User: The target is a polymerase beta nucleotidyltransferase domain-containing protein from Bacillota.

Target sequence: MNIDKDKVNKIIQFLTGNIEPYLIYLFGTSVNGIFREDSDIDIAFISDSNTTDYEIFMLAQKLANILKRDVDLINLKKASTVFRIQVIAKGEKIYCSDNKRRAYFEMYAFKDYATLNEEREIVLKNIKKRGKIYE

Starting nanobody, numbered sequentially along the chain: QVQLVESGGGLVQAGGSLRLSCAASGFLSRIIIMAWYRQAPGKQRELVAAILSDGITAYADFVKGRFTISRGNAKNTVYLQMNSLSVEDTAVYYCATAILRPDPSGYVYWGQGTQVTVSS

Co-folded model of the target and the binder:
Amino acid sequence: MNIDKDKVNKIIQFLTGNIEPYLIYLFGTSVNGIFREDSDIDIAFISDSNTTDYEIFMLAQKLANILKRDVDLINLKKASTVFRIQVIAKGEKIYCSDNKRRAYFEMYAFKDYATLNEEREIVLKNIKKRGKIYE
Amino acid sequence: QVQLVESGGGLVQAGGSLRLSCAASGFLSRIIIMAWYRQAPGKQRELVAAILSDGITAYADFVKGRFTISRGNAKNTVYLQMNSLSVEDTAVYYCATAILRPDPSGYVYWGQGTQVTVSS
């Protein structure tokens, strides 16, 4: 993980104090790329609270002031199927207060992604059938 | 290039037990999750159980403690111990896995399935 531990602790303390998440991931350059002074900090979370997009935006701005970096703060409850599996696969879990709920979240993210992948395979087979017919 | 091979299916009387195995082979770096699915005739394929890369497990609600997913000594093998089987568990059981690749699409692999038949 490319981000220092002090910043990680500040992220966890801020989010647990404001929205009570049970799961937090880092993703993007904080984890997988070259992390520089001008790099953004990309954070994904799940919480039981019904936090609006506006409230998430305001929290991201407050956290950016604490970290002296731009912050992108993403609610995984509203995220796309592809985005969820990318965060699980390529991100790093920095906080989890409930391993049972984490397990169910990740299992169902995989299930939804597997369904999407199966639909793509059906479309690809149909393209091959049409190509064969024209030959 | 990943192959998944299920085994351990068969005919069993209601109340009985079966143990399914899934062996993954091929290029297996960075397995994210391994899971069992099932599909009964005329029904949609449904998730049964999953085991995450760190060994944490999850189960569909209908399992109700009857099934246990576990990982073998080699990380590329998973098992599904099925106890207290009923006729409603009759299905083809599939192993599935997600593997991290550079391209974020198309990461899910499926086995051919193994038939489980529960007689009353």

Expert: All structures and binding outcomes here are computed predictions, not measurements.

User: The first step is Y59I in CDR2, where the binder's Tyr59 makes a backbone hydrogen bond to target Tyr104. Is predicted binding up, down, or flat?

Expert: Flat, so the starting design stays. Ile59 keeps the bond, which probably needs no particular side chain. Elsewhere, binder Ile56 settles against target Asn99, and binder Lys64 nears the like-charged target Lys100.

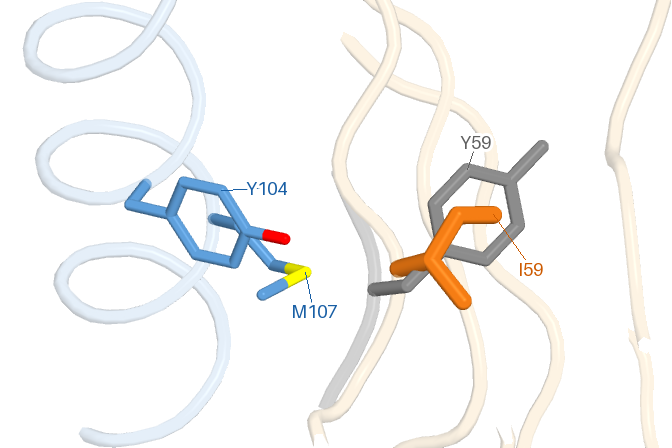
Y59I, with the old side chain in gray, the new one in orange, and target Tyr104 and Met107 in blue. These views use one predicted model apiece and draw its polar contacts as dashes; the text counts only contacts that most of the models share.

User: Binder Thr97 in CDR3 only grazes target Phe110. What would you expect from T97M?

Expert: Expect weaker binding, likely, so threonine stays. Methionine grazes Phe110 in the same way, and the contacts do not explain the loss.

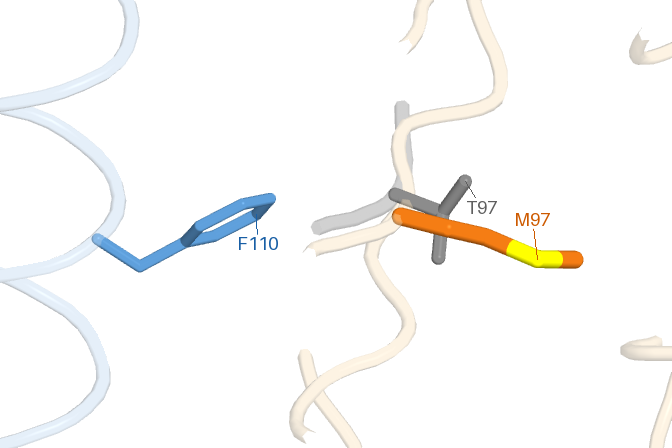
T97M beside target Phe110.

User: Binder Ile56 in CDR2 lightly brushes target Asn99, Arg102 and Ala103. Rank I56P against the best design so far: which is predicted to bind more strongly?

Expert: The variant appears far stronger, and I56P is carried forward. Pro56 rests against Asn99. Its ring may fit this patch more closely, and could also steady the loop.

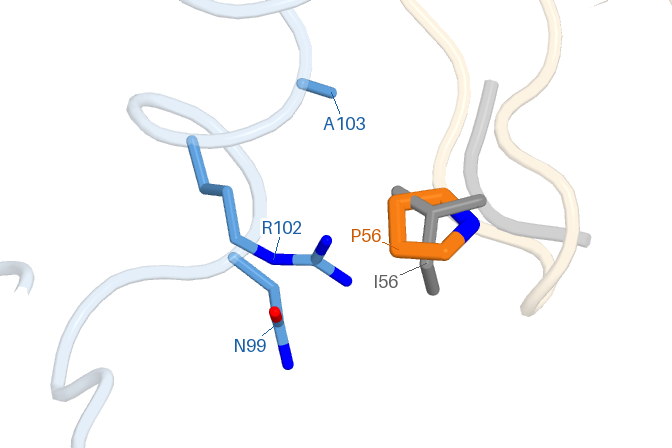
I56P with target Asn99, Arg102 and Ala103.

User: Binder Leu52 in CDR2 lies against target Ala103 and Glu106. Does L52N outperform the best design so far?

Expert: No, it is predicted to underperform by a wide margin and is dropped. Asn52 hydrogen-bonds to Glu106, but binder Pro56 loses its contact with target Asn99. A polar bond, which must compete with water, seems a poor replacement for leucine's nonpolar fit.

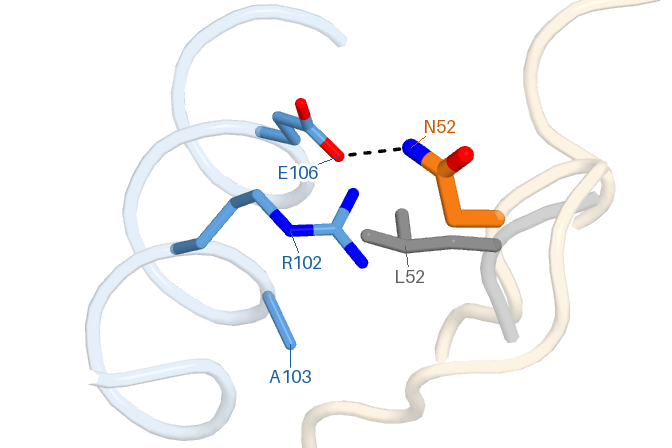
L52N with target Arg102, Ala103 and Glu106.

User: Binder Ile33 in CDR1 sits against target Phe110. Up, down, or flat: how does I33R affect predicted binding?

Expert: Down, sharply, so isoleucine stays. The variant cannot be placed reliably on the target, leaving no new contacts to interpret. A long, charged side chain plausibly suits this nonpolar spot poorly.

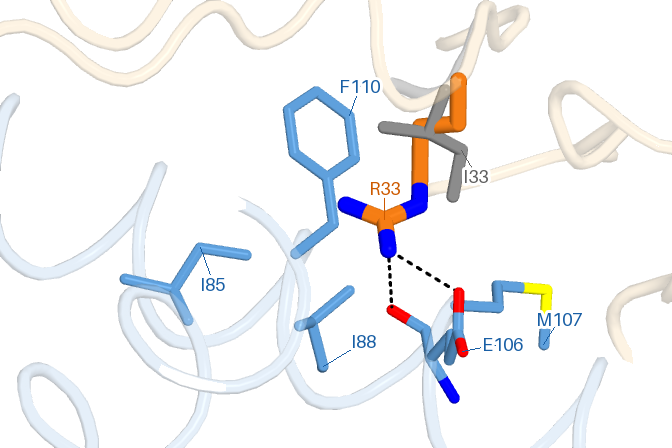
I33R with target Ile85, Ile88, Glu106, Met107 and Phe110.

User: What would you expect from P56V, given that binder Pro56 rests against target Asn99?

Expert: Expect much weaker binding, so proline is kept. Valine only skims target Asn99, Arg102 and Ala103, as isoleucine did. Binder Gly106 also loses its backbone hydrogen bond to target Tyr113, while binder Tyr107 comes against that ring. Valine and isoleucine both branch next to the backbone, a shape that may sit badly here.

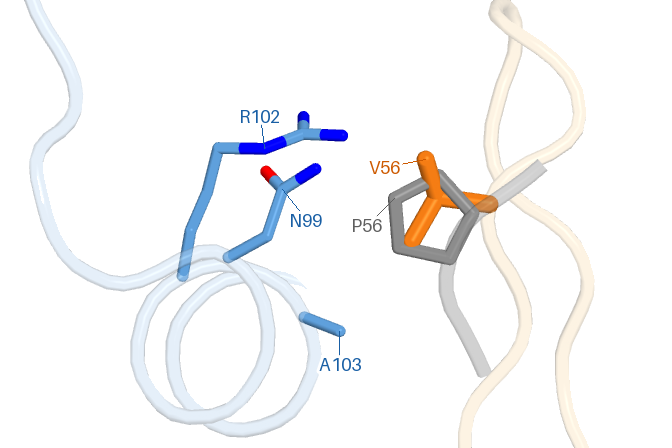
P56V with target Asn99, Arg102 and Ala103.

User: Binder Ala98 in CDR3 contacts target Phe110. Which ranks higher, A98L or the best design so far?

Expert: The variant appears stronger in the predictions, so A98L joins I56P. Leu98 keeps Phe110 and reaches target Ile85 and Tyr113, while binder Ile33 gains contact with target Glu106. Leucine probably fills a hydrophobic space that alanine's methyl group leaves open.

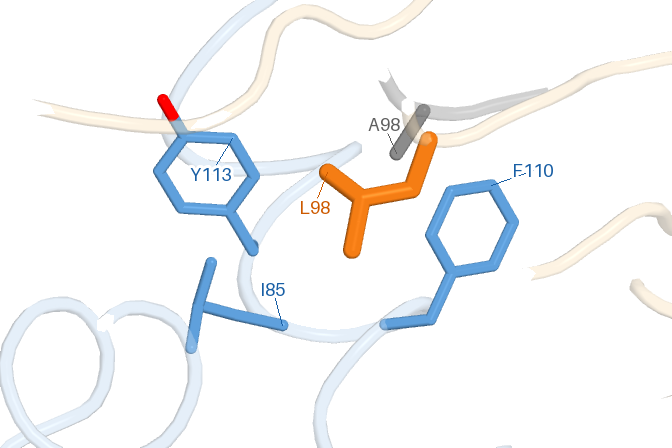
A98L with target Ile85, Phe110 and Tyr113.

User: P56F replaces the binder proline that lies against target Asn99. Does it outperform the best design so far?

Expert: No, they are predicted to perform alike, and proline stays. Phe56 also rests against Asn99, though binder Leu52 loses a contact with target Arg102. Since phenylalanine does as well, proline's rigidity seems unnecessary. Both rings meet Asn99, but that may not be the whole explanation, because Ile56 also meets it in the Y59I variant without a net gain.

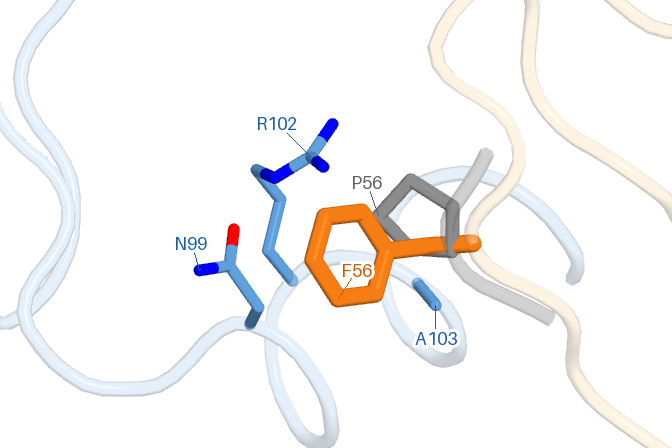
P56F with target Asn99, Arg102 and Ala103.

User: Binder Leu52 now touches target Arg102, Ala103 and Glu106. Is predicted binding up, down, or flat with L52K?

Expert: Down by a lot, and the substitution is dropped. No dependable bound arrangement emerges, so any reason is tentative. Burying a charge in place of leucine, close to the positive Arg102, may be costly.

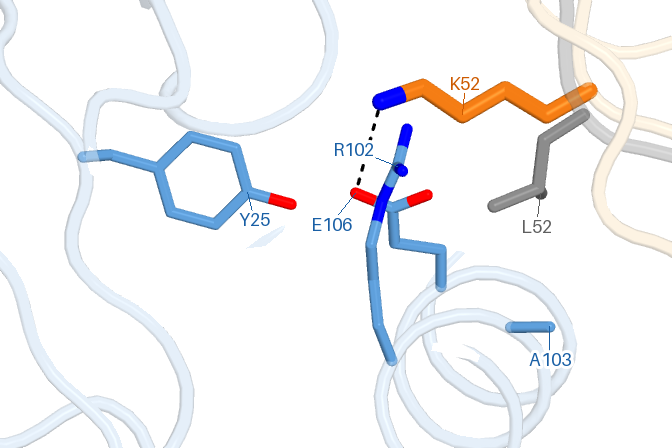
L52K with target Tyr25, Arg102, Ala103 and Glu106.

User: Binder Thr57 in CDR2 makes only glancing contact with target Ala103 and Tyr104. What would you expect from T57W?

Expert: Expect weaker binding, likely, so threonine remains. For all its size, tryptophan merely brushes Ala103. The extra bulk seems to find nothing to fill, though the contacts give no clear cause for the decline.

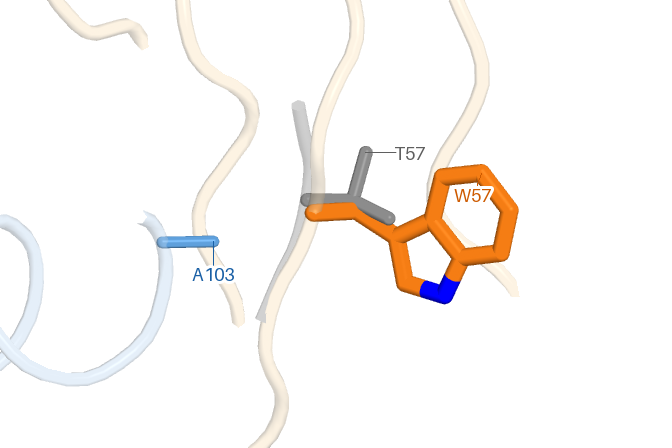
T57W beside target Ala103.

User: Binder Ala58 in CDR2 nestles among target Ala103, Tyr104 and Met107. How does A58M rank against the best design so far?

Expert: The best design so far is predicted to bind far more strongly and is kept. Met58 lies against target Met107 and Tyr108, and the whole binder shifts. Its Tyr37, Leu52 and Pro56 gain contacts with target Phe110, Met107 and Ala103, respectively, while its Ile33, Leu47 and Leu52 lose target Glu106, Met107 and Arg102. The site probably has room only for a small side chain, so methionine forces a poorer overall fit.

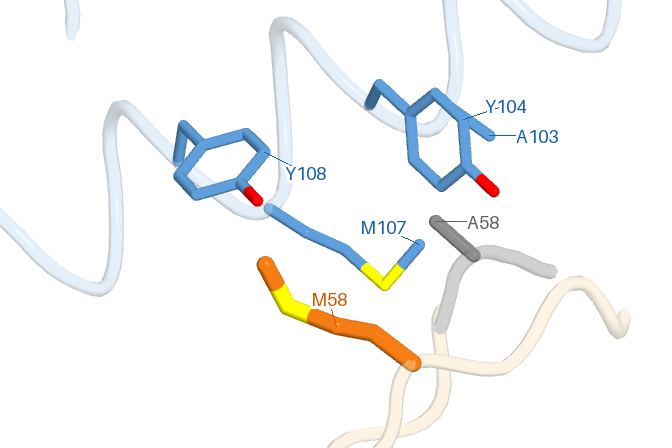
A58M with target Ala103, Tyr104, Met107 and Tyr108.

User: Binder Gly106 in CDR3 makes a backbone hydrogen bond to target Tyr113. Does G106L outperform the best design so far?

Expert: Yes, it is predicted to bind more strongly, and G106L is carried forward with I56P and A98L. Leu106 gives up that bond and lies across target Ile85, Gln86 and Ala89. Covering this largely nonpolar stretch of helix is apparently worth more than the lost bond.

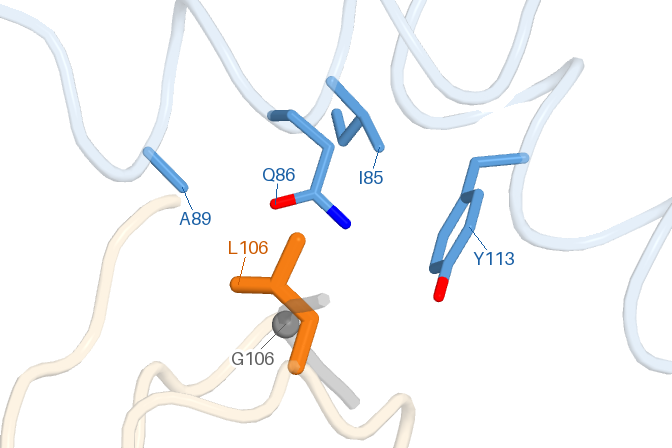
G106L with target Ile85, Gln86, Ala89 and Tyr113.

User: Binder Asp54 in CDR2 forms a salt bridge with target Arg102. Up, down, or flat for D54G?

Expert: Predicted binding goes down, so aspartate stays. Glycine makes no consistent contact with the target, and binder Pro56 loses its hold on target Asn99. The salt bridge probably contributes attraction of its own and helps seat the loop.

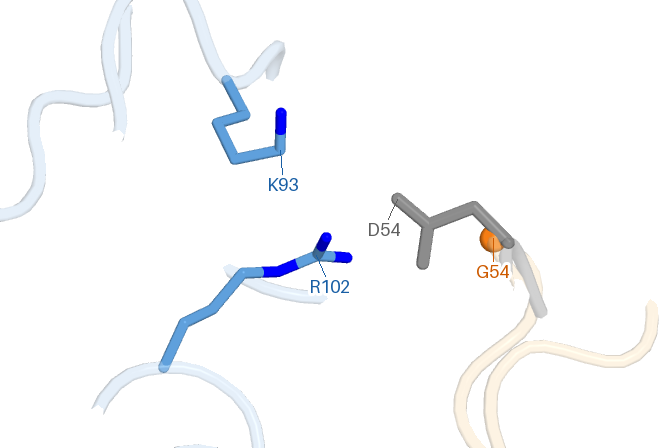
D54G with target Lys93 and Arg102.

User: This step is L52F, replacing the binder leucine that touches target Arg102, Ala103 and Glu106. What would you expect?

Expert: Expect weaker binding, likely, so leucine is retained. Phe52 keeps Ala103 and Glu106 but trades Arg102 for target Met107, and binder Pro56 moves from target Asn99 to Arg102. Being hydrophobic seems insufficient here, as the broad ring may nudge the loop out of place.

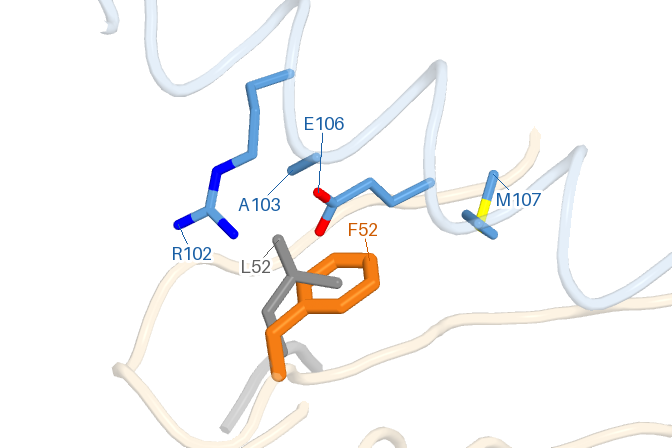
L52F with target Arg102, Ala103, Glu106 and Met107.

User: Rank L52R against the best design so far, whose Leu52 meets those same target residues, Arg102, Ala103 and Glu106. Which binds more strongly?

Expert: The leucine design does, by prediction, and it stays. Arg52 forms a salt bridge with Glu106, touches target Ile88 and hydrogen-bonds to its backbone. It also sits near the positive Arg102, and binder Pro56 loses target Asn99. Repulsion and a disturbed loop may outweigh the new bonds.

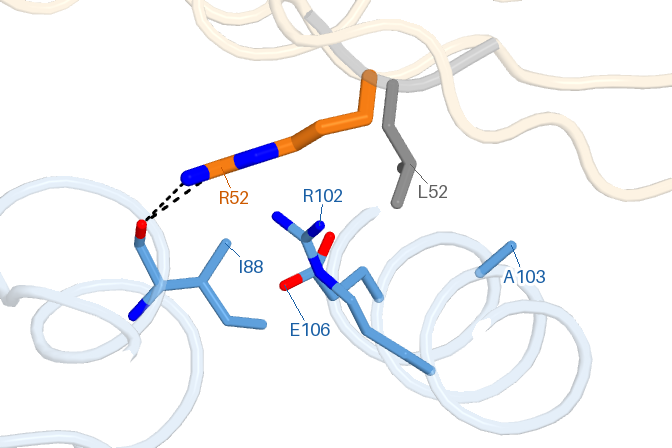
L52R with target Ile88, Arg102, Ala103 and Glu106.

User: L52K comes up again, now in the binder carrying G106L, where Leu52 still contacts target Arg102, Ala103 and Glu106. Does it outperform the best design so far?

Expert: No, it is predicted to underperform and is set aside. This time Lys52 can be placed, touching target Ile88 and forming a salt bridge with Glu106, close to the like charge of Arg102. Binder Leu47 loses target Tyr108, and binder Pro56 loses target Asn99. As with arginine, the charge pair apparently cannot make up for leucine's fit.

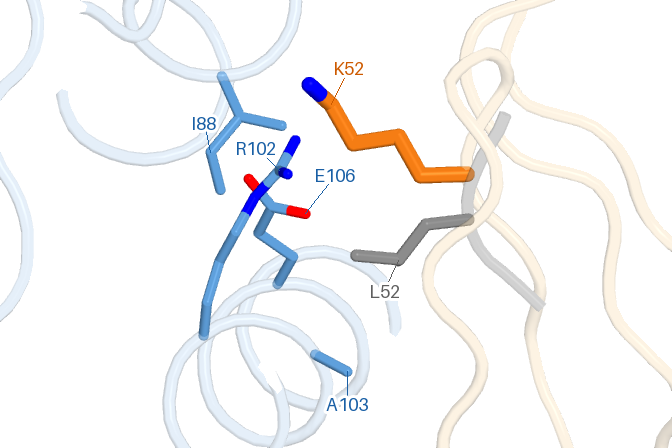
L52K with target Ile88, Arg102, Ala103 and Glu106.

User: Binder Pro104 in CDR3 leans on target Lys90 and makes a backbone hydrogen bond to it. Is predicted binding up, down, or flat with P104D?

Expert: Flat, so proline stays. Asp104 keeps both interactions and adds a salt bridge to Lys90, while binder Leu106 gains contact with target Tyr113. The new attraction may only just repay the cost of drawing the charges away from water.

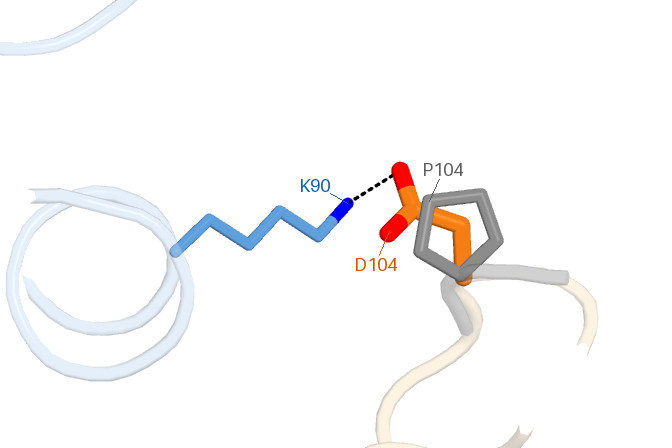
P104D beside target Lys90.

User: Which design is best overall?

Expert: The one carrying I56P, A98L and G106L. It is predicted to bind far more strongly than the starting design, and its interface is modelled with confidence.

Its sequence: QVQLVESGGGLVQAGGSLRLSCAASGFLSRIIIMAWYRQAPGKQRELVAAILSDGPTAYADFVKGRFTISRGNAKNTVYLQMNSLSVEDTAVYYCATLILRPDPSLYVYWGQGTQVTVSS

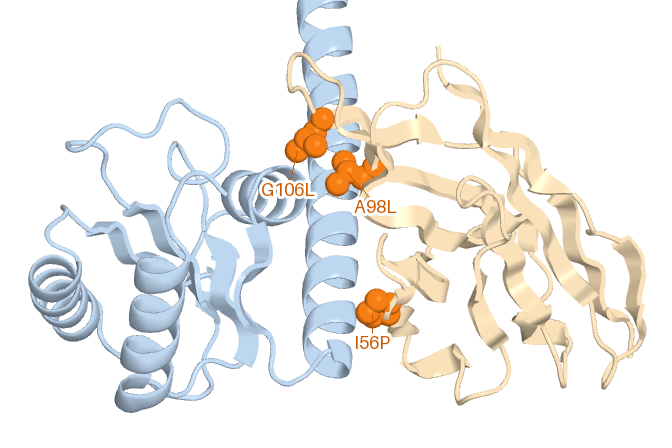
The whole final complex, with the target in pale blue, the binder in pale orange, and the side chains that differ from the start as orange spheres.

User: What does this target want from a binder?

Expert: The predictions favor nonpolar side chains sized to fit the target's helices. Binder Ile33, Ala35, Ala96, Leu98 and Val108 gather around target Phe110, while binder Leu47, Ala50 and Ala58 cover target Met107. Added bulk helps at binder positions 98 and 106, where leucines reach target Ile85 and nearby residues. Position 58 does far better with alanine than with methionine.

Elsewhere in CDR2, they favor leucine at 52 over every replacement tried, proline or phenylalanine at 56 against target Asn99, and aspartate at 54 paired with target Arg102. Binder Arg45 also pairs with target Glu118, though no step tests it.

They disfavor arginine at binder position 33, polar, positive or aromatic replacements at 52, valine or isoleucine at 56, tryptophan at 57 and methionine at 97. An added hydrogen bond or salt bridge does not reliably improve predicted binding, so the designs that rank best preserve the fit of CDR2 and extend nonpolar contact from CDR3.